User: The target is a fungal carbonic anhydrase, possibly a single domain of it: MSAHQDFTKHNETYAKERHRPNLPTPPSKKLLIVTCMDSRIDNFESLGLQLGEAHIIRNAGGCAKDALRSIVISQRLLGTREIALFHHTGCGLLTFTTPQLREKIKAELPPDDPNATKALNEIEFMEFNDLEESVRDDVKFLREHPLILKETSITGWLFRVEDGKIVQVL

The starting design is a 64-residue minibinder: RKERIFGEDRERYLTLSTRIYEARRAAGDDGEKRARAEELKRMLRAFREEGTNSLEEIRRELDQ

How does it sit on the target?

Advisor: All structures and outcomes here are computed predictions, so real binding may differ. The binder uses an opening loop and two helices. In the loop, Ile5 rests on target Thr95, and Phe6 on target Phe96, Gln100, Leu101 and Lys104. Along the first helix, Tyr13 and Leu14 meet the target around Thr95, Thr18 hydrogen-bonds to target Glu162, Tyr21 lies against target Leu158, and Glu22 pairs with target Arg160. From the second helix, Arg48 reaches the target's backbone, while Lys41 forms a salt bridge with target Asp130.

Each trial makes a substitution in the incumbent, the best design so far, and is judged against it.

User: Does R48H weaken binding?

Advisor: Yes, it is predicted to weaken it greatly. The binder's Arg48 hydrogen-bonds to target Asn129 and to the backbone of target Leu94, Phe96 and Phe128. Histidine, shorter and mostly neutral, probably cannot span that site, though the variant has no reliable placement to inspect.

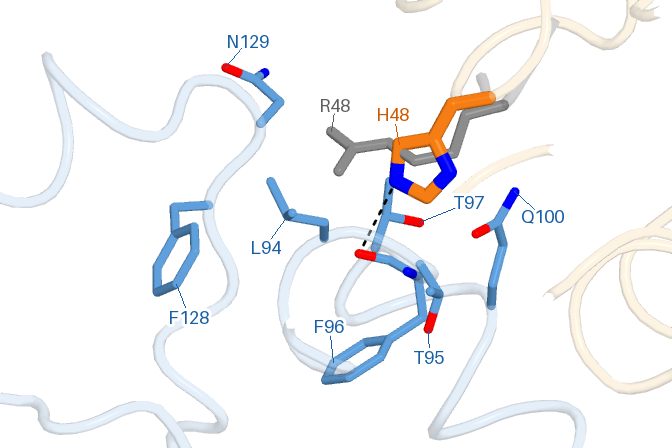
R48H, with the old side chain in gray, the new one in orange, and target residues including Leu94, Phe96 and Phe128 in blue. These views use one predicted model apiece and draw its polar contacts as dashes; some don't hold up in repeat predictions, and the text doesn't count them.

User: In what direction, if any, would F6W move binding?

Advisor: Predicted binding stays about where it is. Like phenylalanine, tryptophan in this loop position lies against target Phe96, Gln100, Leu101 and Lys104. It adds hydrogen bonding to target Thr95, but with no evident benefit, so Phe6 stays.

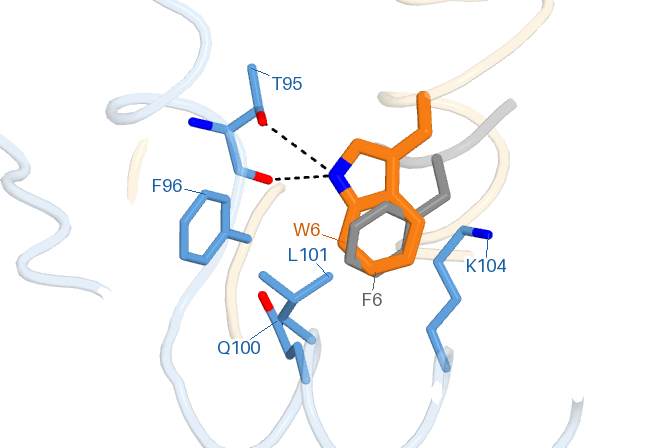
F6W beside target Thr95, Phe96, Gln100, Leu101 and Lys104.

User: What's the binding verdict on Y21W?

Advisor: Favorable: stronger predicted binding, making this the new incumbent. On the binder's first helix, Tyr21 touches target Thr89, Glu132 and Leu158. Tryptophan keeps those neighbors, extends to the target's strand residues Arg160 and Val167, and hydrogen-bonds to Glu132. The larger ring probably covers this patch more fully while offering its NH to the acid.

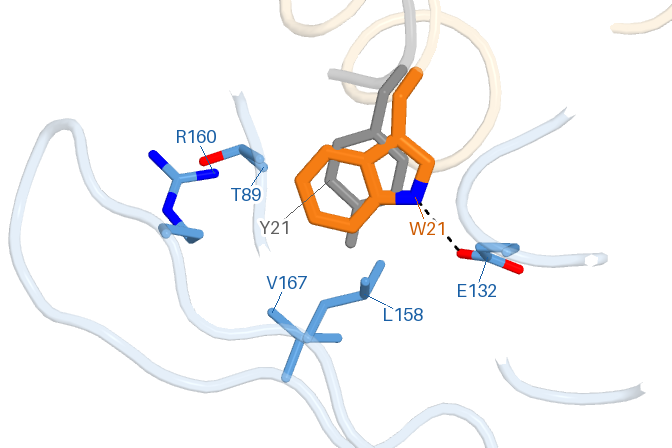
Y21W among target Thr89, Glu132, Leu158, Arg160 and Val167.

User: Does the T18D variant represent an improvement in binding?

Advisor: No, a large predicted regression. Thr18, on the binder's first helix, nestles against target Thr89 and hydrogen-bonds to target Glu162. Aspartate would put a negative charge beside that glutamate. Repulsion is plausible, but the modelled complex is too uncertain to show it.

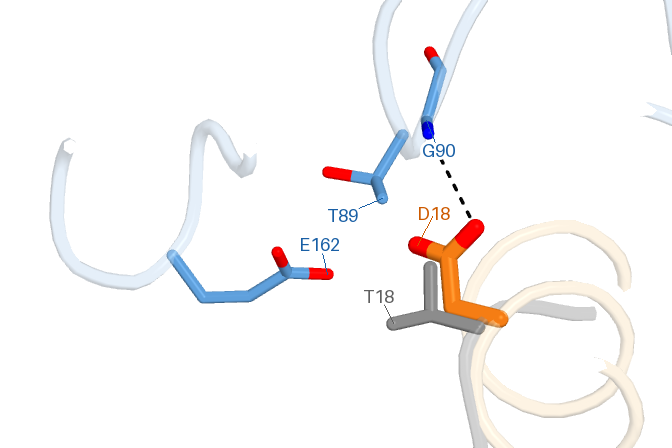
T18D near target Thr89, Gly90 and Glu162.

User: Does R4V strengthen or weaken the complex?

Advisor: It is predicted to strengthen it, and Val4 joins Trp21 in the incumbent. Arg4 in the binder's loop has no lasting contact, whereas valine settles on target Phe96, Gln100 and Lys104. The loop rearranges: binder Phe6 leaves target Phe96, Gln100 and Leu101, and the backbone of binder Arg1 bonds to Gln100. A compact nonpolar group seems to suit this patch, although the shifted loop may contribute too.

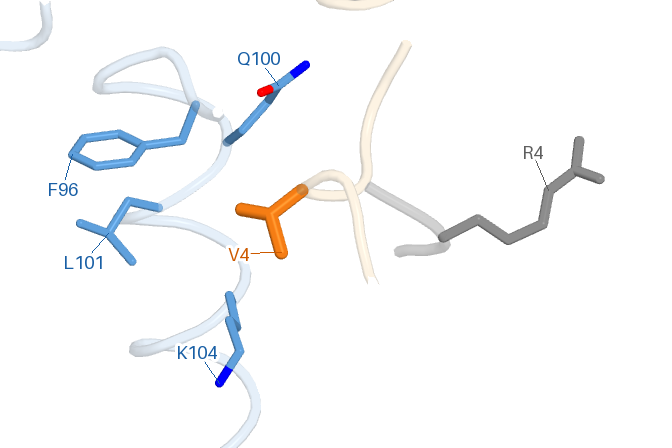
R4V, with the old binder laid onto the new pose, beside target Phe96, Gln100, Leu101 and Lys104.

User: Does R48T weaken binding?

Advisor: Yes, expected binding falls sharply. The binder's backbone at this position still bonds to target Gln100, but arginine's hydrogen bonds to target Leu94, Phe96, Phe128 and Asn129 vanish, along with its packing against Thr95 and Phe96. Threonine is polar but apparently too short to reach these partners.

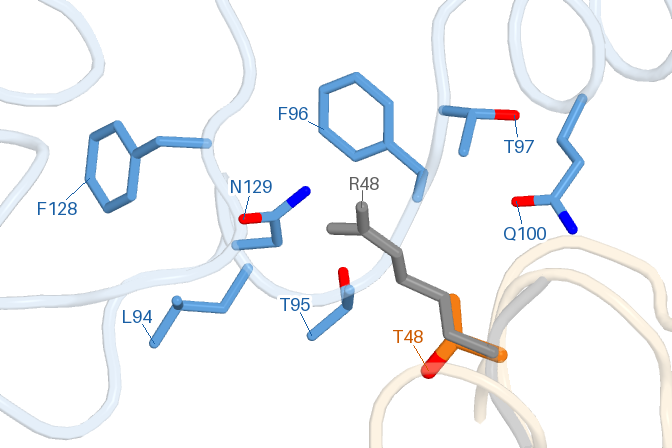
R48T near target Leu94, Phe96, Gln100, Phe128 and Asn129.

User: Which way, if any, would L14M move binding?

Advisor: Downward, in the prediction. Leu14 on the binder's first helix fits against target Gly90, Leu94 and Thr95. Methionine keeps Gly90 and Thr95 but trades Leu94 for target Cys91. Both side chains are nonpolar, so leucine's branched, less flexible shape may be what matters.

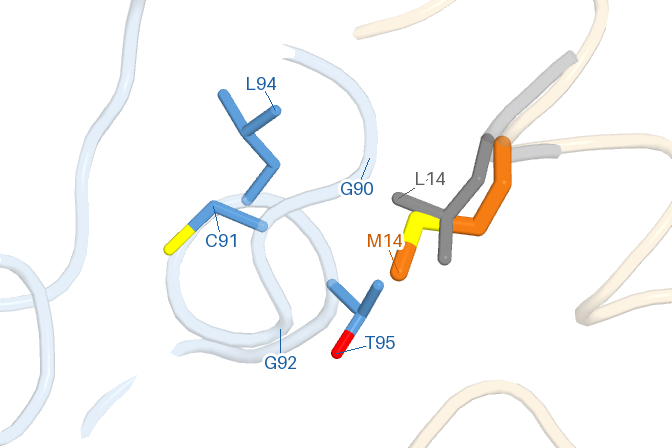
L14M against target Gly90, Cys91, Leu94 and Thr95.

User: What's the verdict on I5Y?

Advisor: Unfavorable: weaker computed binding. The binder's loop residue Ile5 touches target Thr95, and tyrosine spreads further onto target Phe96 and Gln100. However, binder Arg1 and Val4 lose their hold on Gln100, and binder Tyr13 loses its packing against target Leu94. The ring may gain its contacts at its neighbors' expense.

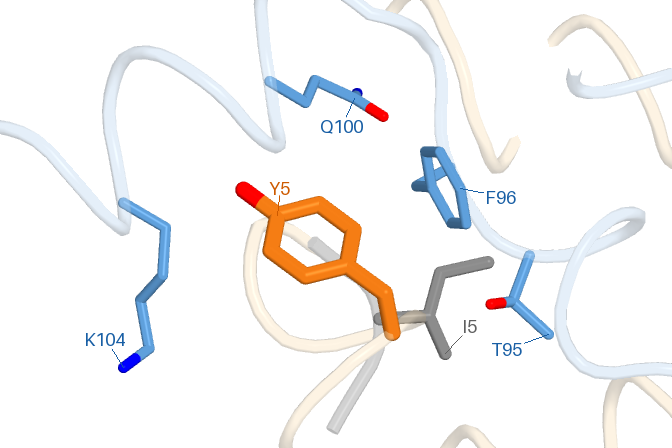
I5Y beside target Thr95, Phe96, Gln100 and Lys104.

User: Is the R48K variant an improvement in binding?

Advisor: Yes, a predicted improvement, and Lys48 is carried forward with Val4 and Trp21. Lysine retains the hydrogen bonds to target Asn129, Gln100 and the Leu94 backbone, and still lies along target Thr95 and Phe96. It gives up arginine's bonds to the backbone of target Phe96 and Phe128, so the contacts do not explain the gain. It does preserve a long, flexible chain with a positive tip, well suited to backbone carbonyls.

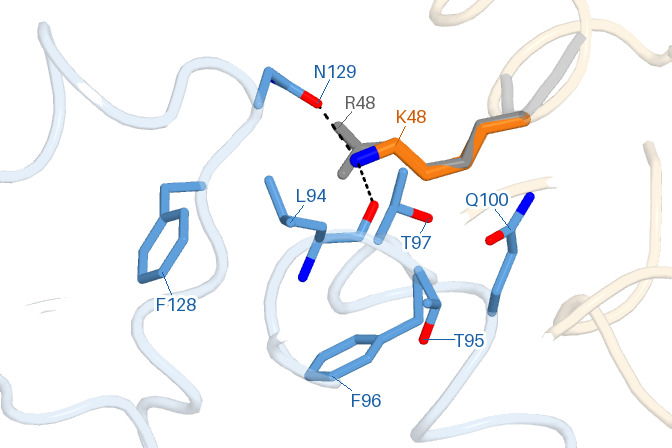
R48K among target Leu94, Thr95, Phe96, Phe128 and Asn129.

User: Does E22R strengthen or weaken the complex?

Advisor: It weakens the modelled complex. Glu22 on the binder's first helix forms a salt bridge with target Arg160. Arginine puts a positive charge there instead, probably turning attraction into repulsion.

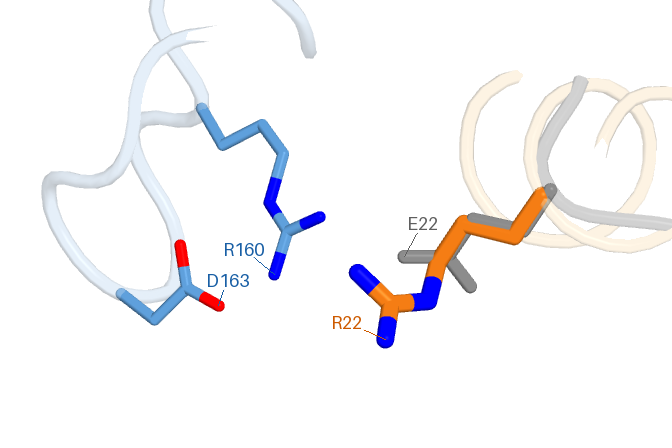
E22R near target Arg160 and Asp163.

User: Does K48W weaken binding?

Advisor: Yes, severely, according to the prediction. The variant finds no dependable position on the target, so its contacts are unknown. A rigid, uncharged ring presumably cannot follow lysine's path to target Asn129 and the Leu94 backbone.

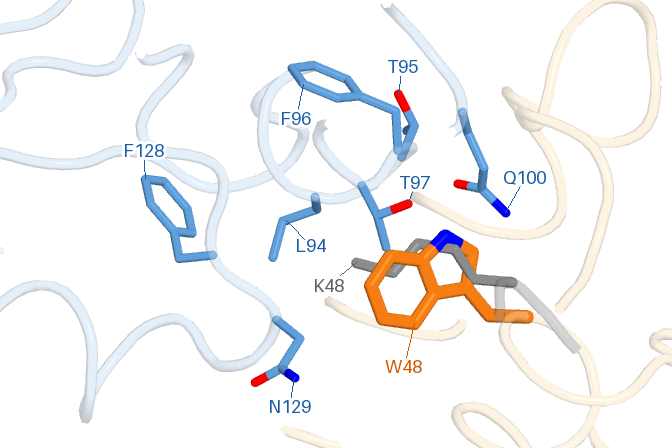
K48W near target Leu94, Thr95, Phe96 and Asn129.

User: In what direction, if any, would K48L move binding?

Advisor: Steeply downward, as computed. Leucine still touches target Thr95, and its backbone still bonds to target Gln100, but lysine's links to target Leu94, Phe96 and Asn129 are gone. Binder Tyr13 also lets go of Leu94. This suggests that nonpolar packing cannot replace a far-reaching hydrogen-bond donor here.

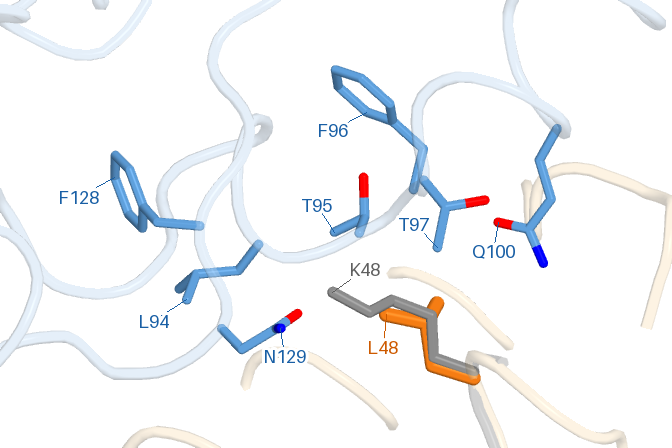
K48L beside target Leu94, Thr95, Gln100 and Asn129.

User: What's the binding verdict on T18H?

Advisor: Unfavorable: much weaker predicted binding. Like threonine, histidine touches target Thr89 and hydrogen-bonds to target Glu162, so its own contacts do not account for the drop. Elsewhere, binder Tyr13 loses packing with target Leu94, and binder Trp21 with target Leu131. The bulkier ring may disturb how the helix sits.

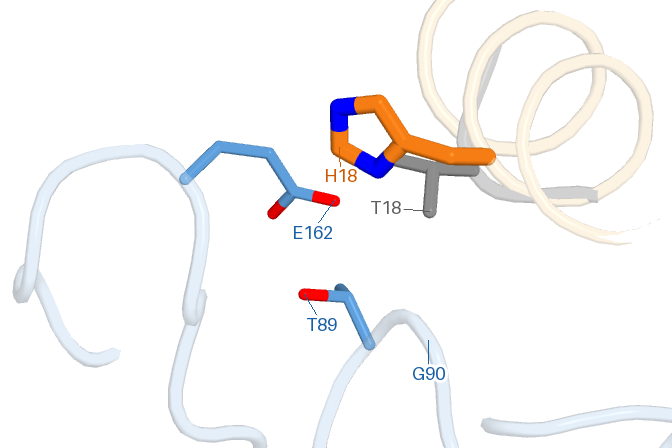
T18H next to target Thr89, Gly90 and Glu162.

User: Does the L14N variant improve binding?

Advisor: No, a major regression is expected. Asparagine keeps leucine's contact with target Gly90 but loses target Leu94 and Thr95, and the salt bridge from binder Arg25 to target Glu132 also disappears. A polar amide is costly to bury without a partner, which may be why it fares even worse than methionine.

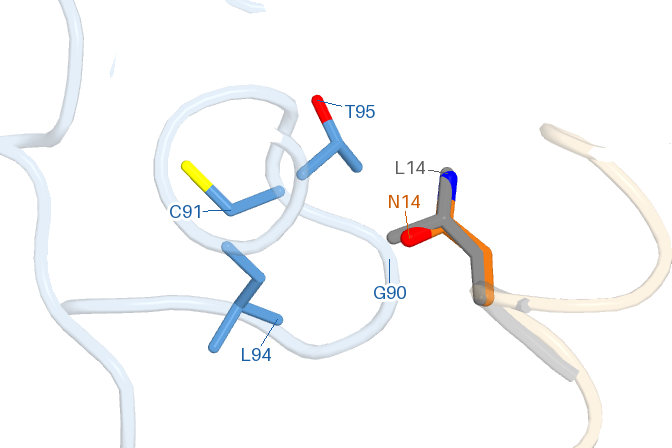
L14N near target Gly90, Cys91, Leu94 and Thr95.

User: Does R45A strengthen or weaken the complex?

Advisor: It is predicted to weaken it. Arg45 on the binder's second helix leans on target Asn129, while alanine makes no stable contact. Binder Glu49 picks up a hydrogen bond to Asn129, but that apparently does not make up for the long side chain.

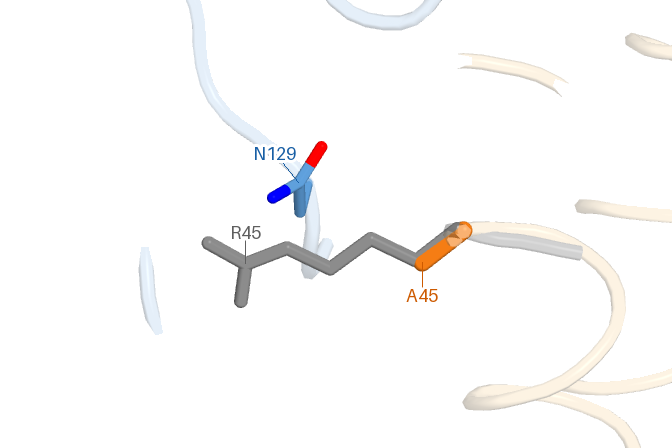
R45A beside target Asn129.

User: Does R24G weaken binding?

Advisor: No, predicted binding looks about the same, and the incumbent keeps Arg24. Neither residue engages the target consistently from this spot on the first helix, which may explain the tolerance even though glycine tends to loosen helices. Binder Arg10 gains a hydrogen bond to target Thr95, and binder Arg25 a contact with target Val167, without clear benefit.

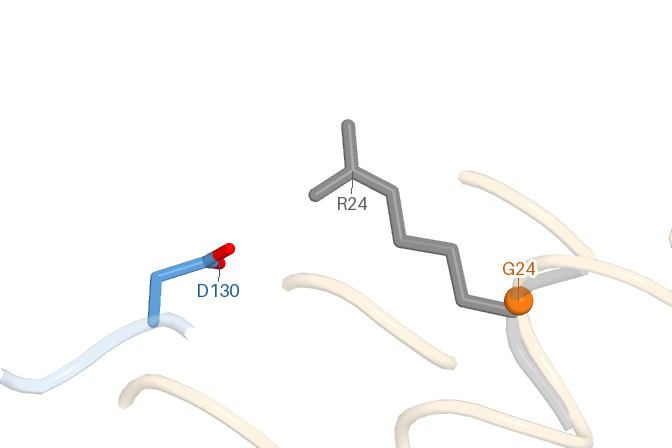
R24G shown with target Asp130.

User: Which way, if any, would K2Y move binding?

Advisor: Downward, by prediction. In the incumbent's loop, the backbone of Lys2 hydrogen-bonds to target Gln100, which tyrosine only grazes. Binder Phe6 meanwhile gains contact with target Lys104. Since the lost bond comes from the backbone, the substitution probably acts by changing how the loop lies.

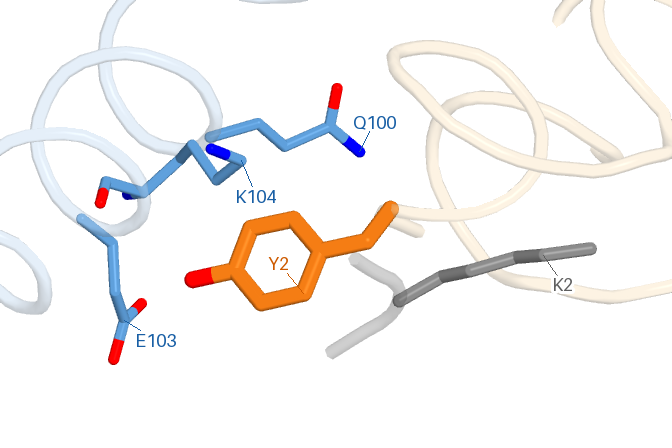
K2Y, with the old binder laid onto the new pose, near target Gln100, Glu103 and Lys104.

User: What's the verdict on Y13W?

Advisor: Unfavorable: far weaker modelled binding. Tyr13 on the binder's first helix rests against target Leu94 and Thr95 and hydrogen-bonds to the Leu94 backbone. Tryptophan keeps only the packing against Leu94. Its ring NH probably cannot stand in for the hydroxyl at tyrosine's tip.

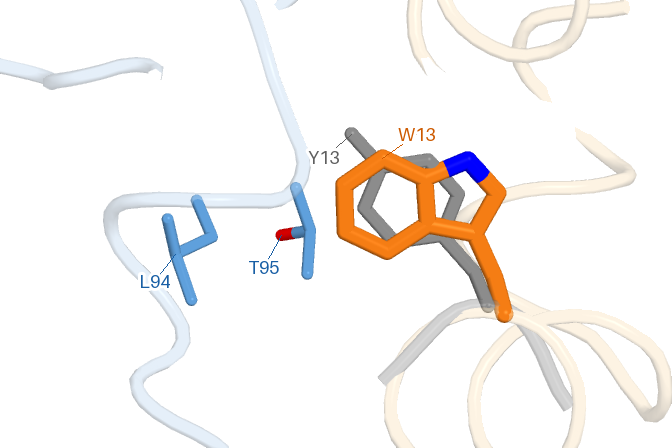
Y13W against target Leu94 and Thr95.

User: Which design comes out best overall?

Advisor: The R4V+Y21W+R48K variant, which has a confidently modelled interface and is predicted to bind far better than the start. Its sequence is: RKEVIFGEDRERYLTLSTRIWEARRAAGDDGEKRARAEELKRMLRAFKEEGTNSLEEIRRELDQ

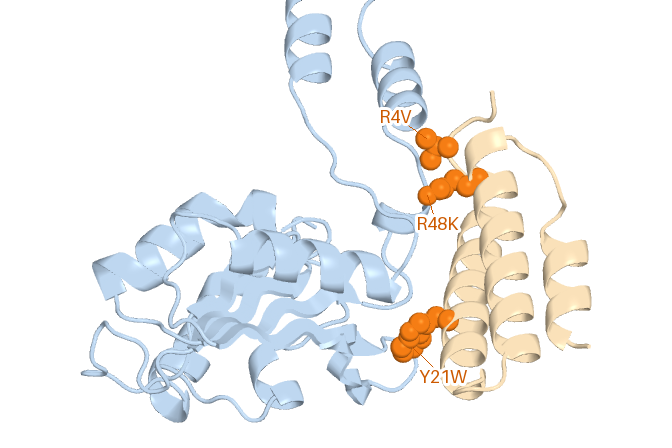
The whole final complex, with the target in pale blue, the binder in pale orange and the side chains changed by R4V+Y21W+R48K as orange spheres.

User: What does this target want from a binder?

Advisor: Around target Leu94 to Phe96, the predictions favor close packing together with hydrogen bonds to the backbone. That means tyrosine at binder position 13, leucine at 14 and a long, positively charged side chain at 48, with lysine ahead of arginine. Further along the first helix, they favor a small, neutral threonine at 18, a broad tryptophan at 21 and a glutamate at 22 facing target Arg160. A compact valine at binder position 4 suits the patch by target Phe96, while binder Lys2 and Arg45 are worth keeping.

They argue against short, nonpolar or aromatic residues at 48, an acid or a larger ring at 18, methionine or a polar amide at 14, and positive charge at 22. Nor do they reward aromatic bulk in general: it helps at 21, changes little at 6, and is best avoided at 2, 5 and 13 beyond what is already there.